# Substitutions in a minibinder against a DUF3127 protein

The target is a DUF3127 domain-containing protein from Bacteroidota.

Target sequence: MSYEITGKLVAKFDIVQRTENFKTREFVIEKSEDINGRTITNYVKFQCVQDKTAMPDRFNLGEEVKVMFNIKGTKWMKDGRENYITNLDAWRMETVKLTSDVDMPPSANYNDMPPPGEVVDDLPF

Starting binder: EPNEEERERMRRAFDRLLARFAAAPEDGDEEIFALFLIIIHYFDGDEREELRRELQEVIERKAAA

This is the structural model for those sequences.
């Protein structure tokens, strides 16, 4: 199952060469949400692997990005104790587009609105 | 998502790292972590469970030695 989040890229860590054939990289998204007039901020760490470890380099710290990821994890037993791994596996990052919606109509409820085909109510597709 | 070729390469890398971990005298916590990361990133279904069990058996065998 795949998920996505948007937020500010605030940290990129060095690539970790786990083995001669396997490497990982972590980065952090700052997610700020306004809930009932209050800002709640969470820092979410993601991991990418192999060729995807170059992915964060396409973006600058402070940039608003969209991250697409899967939730991965497993467990094992050692010394009679269960251990758990949870990783947010990032597989795609995109810049959040600046919406240049220069002029959205201020309200949908005003009047006998003009024909849709000629005004800016163009959801062409 | 990894394609079949990527999964096959990573399966061979997993098998090689697992063999080295099994033979090594030390605890190998970093190797355990790397092996589980490979499992969760590259394998699903029956193969993922097979690899998880293989790694678990080596962990237990080393702990008993």
């Amino acid at each position: 199952m795949s998920y996505e989040i948007t937020g500010k890229l605030v940290a990129k860590f060095d690539i970790v060469q786990r083995t001669e054939n396997f490497k990982t990289r972590e980065f952090v998204i700052e997610k700020s949400e306004d809930i009932n007039g209050r800002t709640i901020t969470n820092y979410v760490k993601f991991q990418c692997v192999q060729d995807k470890t170059a992915m964060p380099d396409r973006f600058n710290l402070g940039e608003e990005v969209k991250v697409m990821f899967n939730i991965k994890g497993t467990k094992w037993m050692k010394d009679g104790r269960e251990n758990y791994i949870t990783n947010l596996d990032a597989w795609r990052m995109e810049t959040v587009k600046l919406t240049s919606d220069v002029d959205m109509p201020p309200s949908a409820n005003y009047n006998d609105m003009p024909p849709p085909g000629e005004v800016v109510d163009d959801l062409p597709f | 998502e990894p394609n079949e070729e990527e999964r096959e390469r990573m399966r061979r890398a997993f098998d090689r790292l697992l063999a080295r971990f099994a033979a090594a005298p030390e605890d190998g916590d970093e190797e355990i972590f790397a092996l589980f990361l490979i499992i969760i990133h590259y394998f699903d279904g029956d193969e993922r469970e097979e690899l998880r069990r293989e790694l678990q058996e080596v962990i237990e065998r080393k702990a008993a030695a």

All structures and binding outcomes here are computational predictions, and none has been measured.

## Step 1: R20A

Q: If R20A goes into the starting binder, our initial template, is the predicted complex more or less stable?

A: Less stable. Binder R20, in helix 1, forms a salt bridge with target E20. Alanine cannot, which may explain why the variant has no reliable placement.

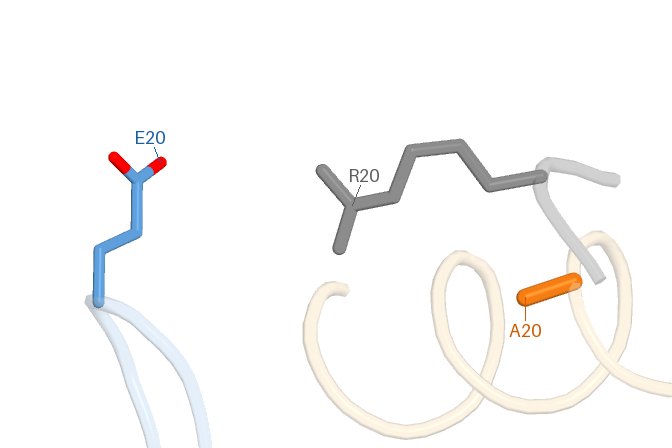
R20A beside target E20, with the old side chain gray, the new one orange and target residues blue. In every panel, a dashed line is a polar contact in that particular model; only those that persist from model to model count as bonds in the text.

## Step 2: I38R and R52Y

Q: Is the I38R/R52Y variant predicted to hold the target as well as before?

A: No, less well. Binder I38 (helix 2) rests against target F22, while R52 (helix 3) only grazes target T74 and K75. The variant's position is uncertain. A charge may suit that hydrophobic contact poorly, but either substitution could be responsible.

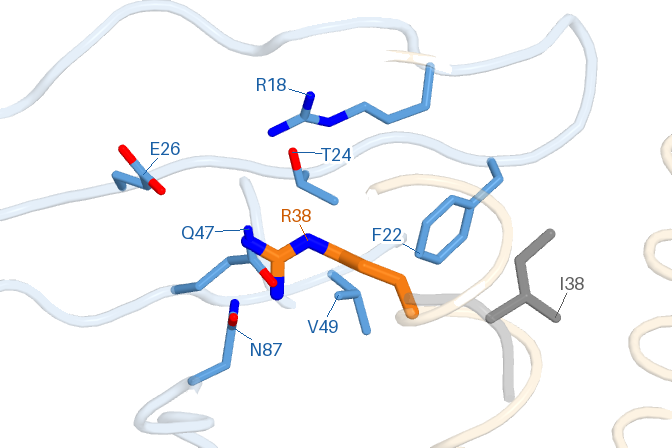
I38R laid onto the earlier pose, near target R18, F22 and T24.

## Step 3: I32V

Q: Which way does predicted affinity move with I32V?

A: It stays about level. Binder I32 (helix 2) lies against target W76 and K78, and the shorter valine keeps no lasting contact. The binder shifts, losing salt bridges to target E20 and K78, while new helix 1 contacts with target T19 and F22 perhaps compensate. The template keeps I32.

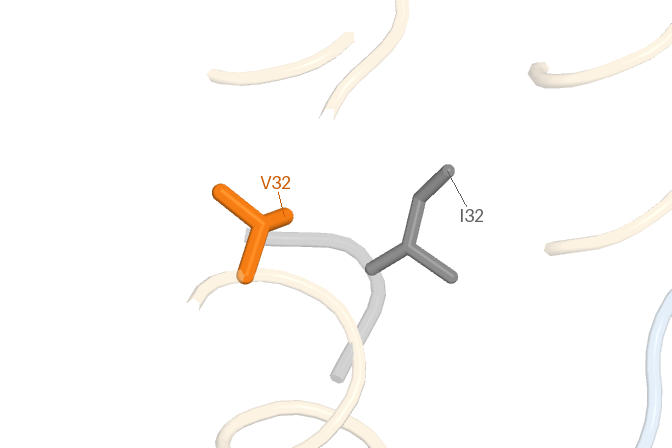
I32V, with the old binder laid onto the new pose and no target residue close enough to draw.

## Step 4: I32G and L37Y

Q: True or false: I32G with L37Y changes predicted binding very little.

A: False; it deteriorates, and the binder cannot be placed reliably. In helix 2, glycine removes the side chain meeting target W76 and K78 and may loosen the helix. Tyrosine may crowd the space leucine fills by target R18 and F22. Their effects cannot be separated.

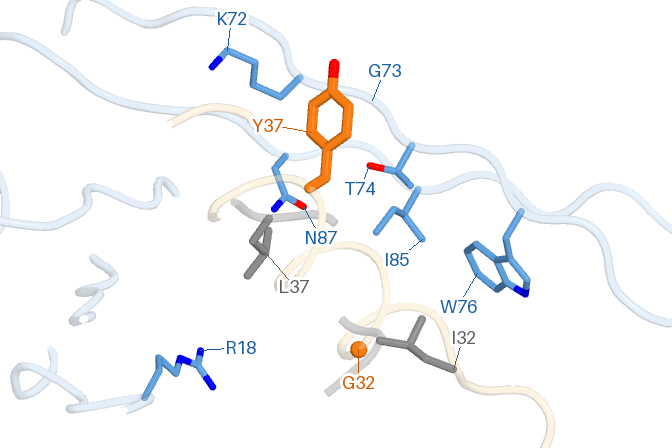
L37Y and I32G, with target R18, W76, I85 and N87.

## Step 5: L37M

Q: Does L37M make the modelled complex more or less stable?

A: About equally stable. Flexible methionine keeps leucine's contact with target F22 and trades target R18 for I85 and N87. Losses elsewhere, including the salt bridge to target E20, may offset any gain. L37 stays.

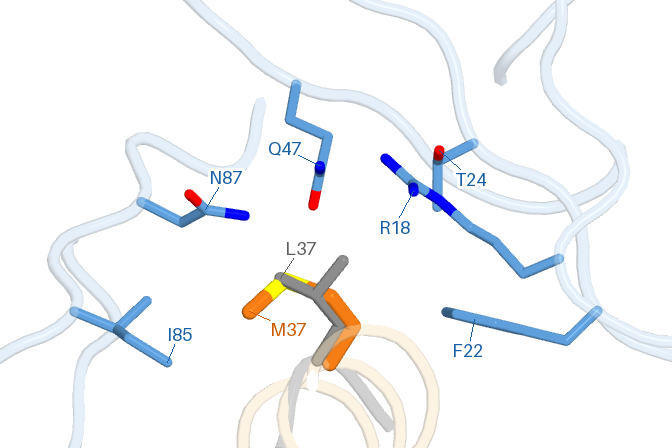
L37M among target R18, F22, I85 and N87.

## Step 6: H41F

Q: Is the H41F variant expected to grip the target as well as before?

A: Yes, and far better. Binder H41 (helix 2) hydrogen-bonds to target Q47 and D89 and touches V49. Phenylalanine gives up those bonds but lies against all three residues, plus target N87. Covering this strand surface with a nonpolar ring seems worth more than the polar bonds. H41F enters the template.

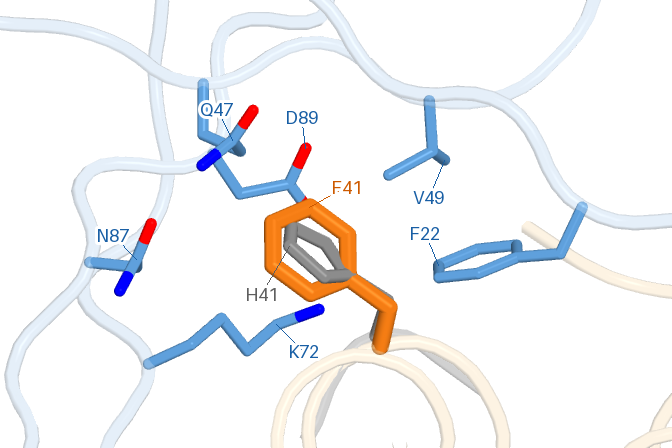
H41F against target Q47, V49, N87 and D89.

## Step 7: M10G and L37F

Q: Where does predicted affinity go with M10G and L37F?

A: Sharply downward, with no dependable binding position. Binder M10 (helix 1) touches target N21 and F22, and L37 touches target F22 and N87. Glycine's missing side chain, phenylalanine's bulk, or both may disrupt the fit around target F22.

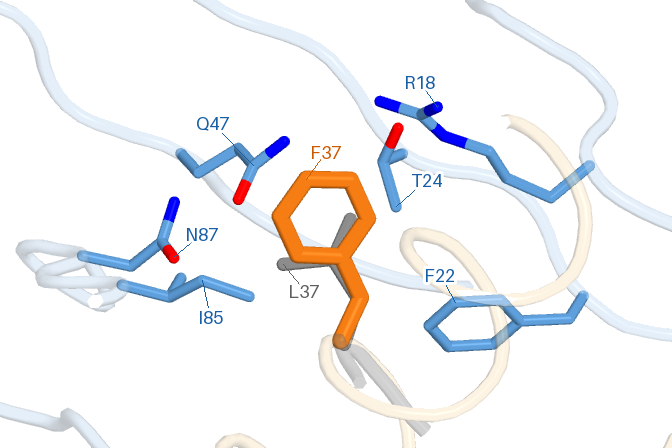
L37F near target F22, I85 and N87.

## Step 8: R20E

Q: True or false: R20E leaves computed binding nearly unchanged.

A: False; it deteriorates greatly, and the placement becomes uncertain. Binder R20 has no persistent contact in this template, so no lost contact explains the drop. Glutamate may repel target E20, the arginine's earlier partner. With R20A, this suggests that positive charge helps here.

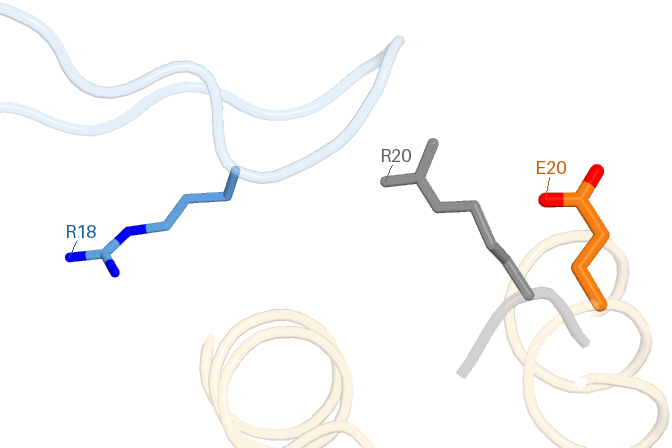
R20E near target R18.

## Step 9: A13T and E60Q

Q: With A13T and E60Q, is the predicted complex more or less stable?

A: About equally stable. Threonine in helix 1 meets target N21 more fully than alanine does, while binder position 60 (helix 3) still just brushes target M77. Binder E30 gains a salt bridge to target R18, but contacts from binder R16 and L17 disappear. Neither substitution is kept.

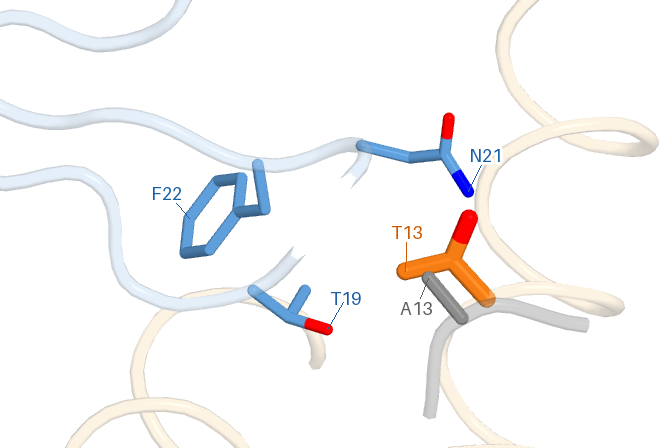
A13T beside target T19, N21 and F22.

## Step 10: I40M and A65Q

Q: Does the I40M/A65Q variant hold on as well as the template in the prediction?

A: Yes, and better. Binder I40 (helix 2) covers target K72, G73 and T74, and the longer methionine also reaches target I85 and N87. The binder's terminal residue 65 has no lasting contact in either form. Methionine's reach is the likelier cause, though it is not tested alone. Both substitutions join the template.

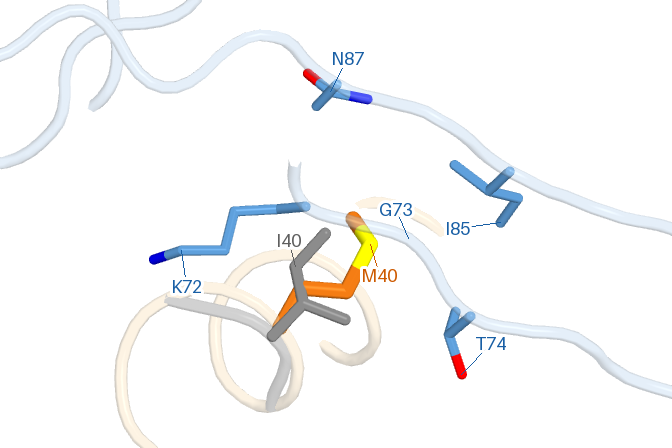
I40M against target K72, G73, T74, I85 and N87.

## Step 11: I38V and R48Q

Q: Which direction does modelled affinity take with I38V and R48Q?

A: Steeply downward, leaving the binder's position unresolved. Valine shortens the side chain against target F22. Glutamine replaces binder R48 (helix 3), which hydrogen-bonds to the backbone of target G73, and may not reach as far. This pair alone cannot show which matters.

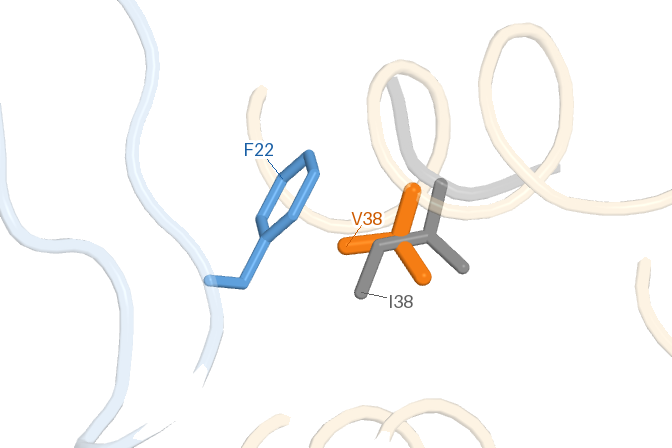
I38V beside target F22.

## Step 12: R16Y and Q56A

Q: True or false: R16Y with Q56A has little effect on predicted binding.

A: False; binding weakens. Binder R16 (helix 1) forms a salt bridge with target E20 in this template, and Q56 (helix 3) touches target M77 and hydrogen-bonds to its backbone. Neither replacement maintains a contact. Either loss could matter, and gains by binder R20 and L37 apparently fall short.

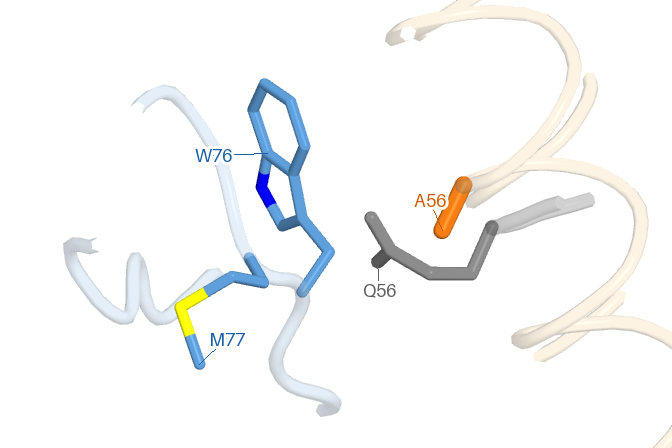
Q56A near target W76 and M77.

## Step 13: I38V

Q: Is the computed complex more or less stable with I38V alone?

A: Far less stable, so this substitution could by itself account for step 11. Valine still touches target F22, although binder F41 loses target K72. These contacts do not explain so large a drop; isoleucine's extra carbon may help seat helix 2.

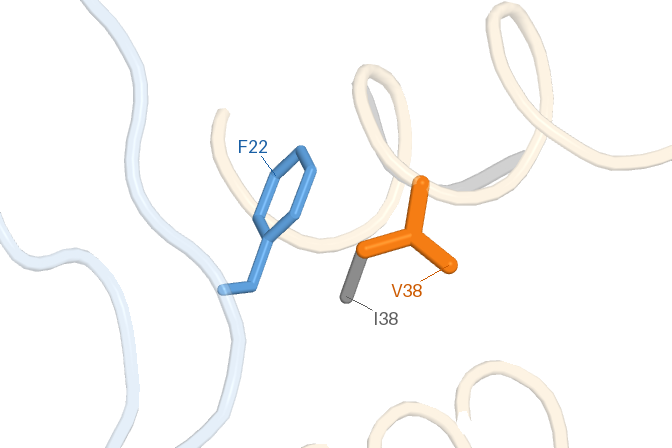
I38V on its own, next to target F22.

## Step 14: R16E and F33V

Q: Is the R16E/F33V variant predicted to hold on as firmly as the template?

A: No, less firmly. Glutamate loses the salt bridge to target E20, might repel it, and only skims target N21. In helix 2, valine hardly reaches target R18, where phenylalanine makes good contact. Binder M40 also loses target I85. Either substitution may contribute.

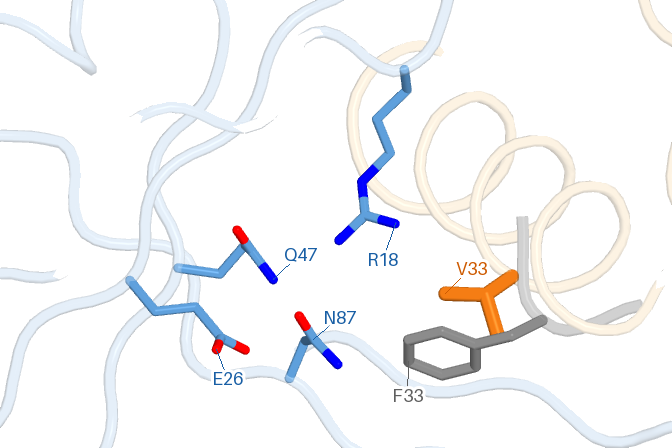
F33V near target R18, E26, Q47 and N87.

## Step 15: R48G

Q: How does expected affinity move with R48G?

A: Downward. Glycine removes the hydrogen bond to the backbone of target G73 and may destabilize helix 3. Binder R52 gains a hydrogen bond to target T74, but binder M40 and F41 lose target I85 and K72, respectively. The arginine probably helps anchor this region.

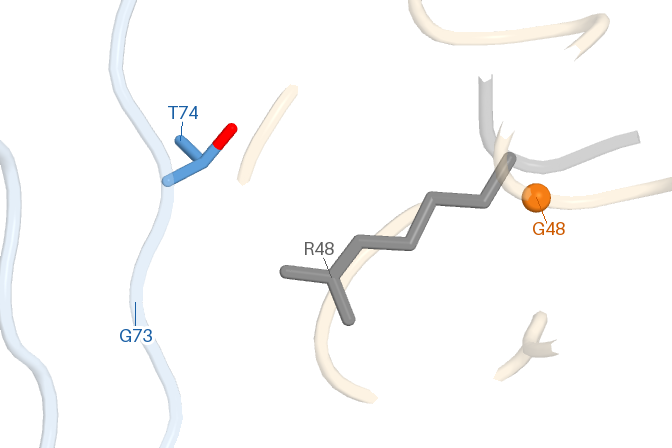
R48G beside target G73 and T74.

## Step 16: F36L and E60D

Q: True or false: F36L with E60D hardly alters predicted binding.

A: False; it improves. Leucine in helix 2 keeps phenylalanine's contacts with target T74 and W76 but loses I85, and aspartate gives up glutamate's glancing contact with target M77. Binder R52 now lies against target K75 despite their like charges. The contacts do not clearly explain the gain, and neither substitution is tested alone. Both are kept.

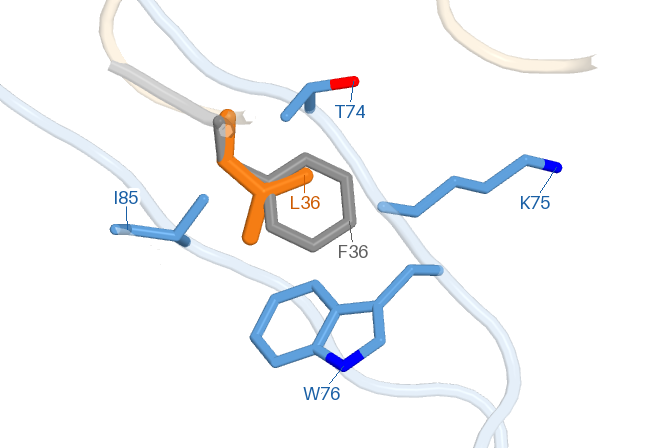
F36L among target T74, K75, W76 and I85.

## The final design

The best design carries F36L, I40M, H41F, E60D and A65Q. It is predicted to bind far better than the starting binder, with a confidently modelled interface.

Final binder: EPNEEERERMRRAFDRLLARFAAAPEDGDEEIFALLLIIMFYFDGDEREELRRELQEVIDRKAAQ

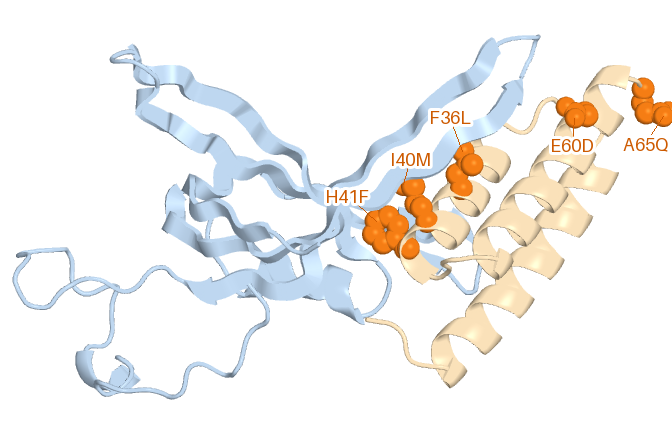
The final complex, with the target pale blue, the binder pale orange and the substituted side chains as orange spheres.

## What this target wants

The predictions favor a largely nonpolar face on binder helix 2. The clearest gain comes from phenylalanine at position 41, over target Q47, V49, N87 and D89. Methionine at 40, spanning target K72 to T74, I85 and N87, and leucine at 36, against target T74 and W76, also appear suitable, though each arrives with another substitution.

Around target F22, the predictions favor isoleucine at binder position 38 and leucine or methionine at 37. Binder position 32 accepts isoleucine or valine, the latter with a shifted pose. Polar anchors flank this face: binder R20 near target E20, and binder R48 at the backbone of target G73.

The substitutions to avoid are valine at 38, alanine or glutamate at 20, and glycine at 48. Aromatic rings at 37, arginine at 38, glycine at 10 or 32, and replacing binder R16, F33 or Q56 also look unfavorable, but that evidence comes only from paired substitutions.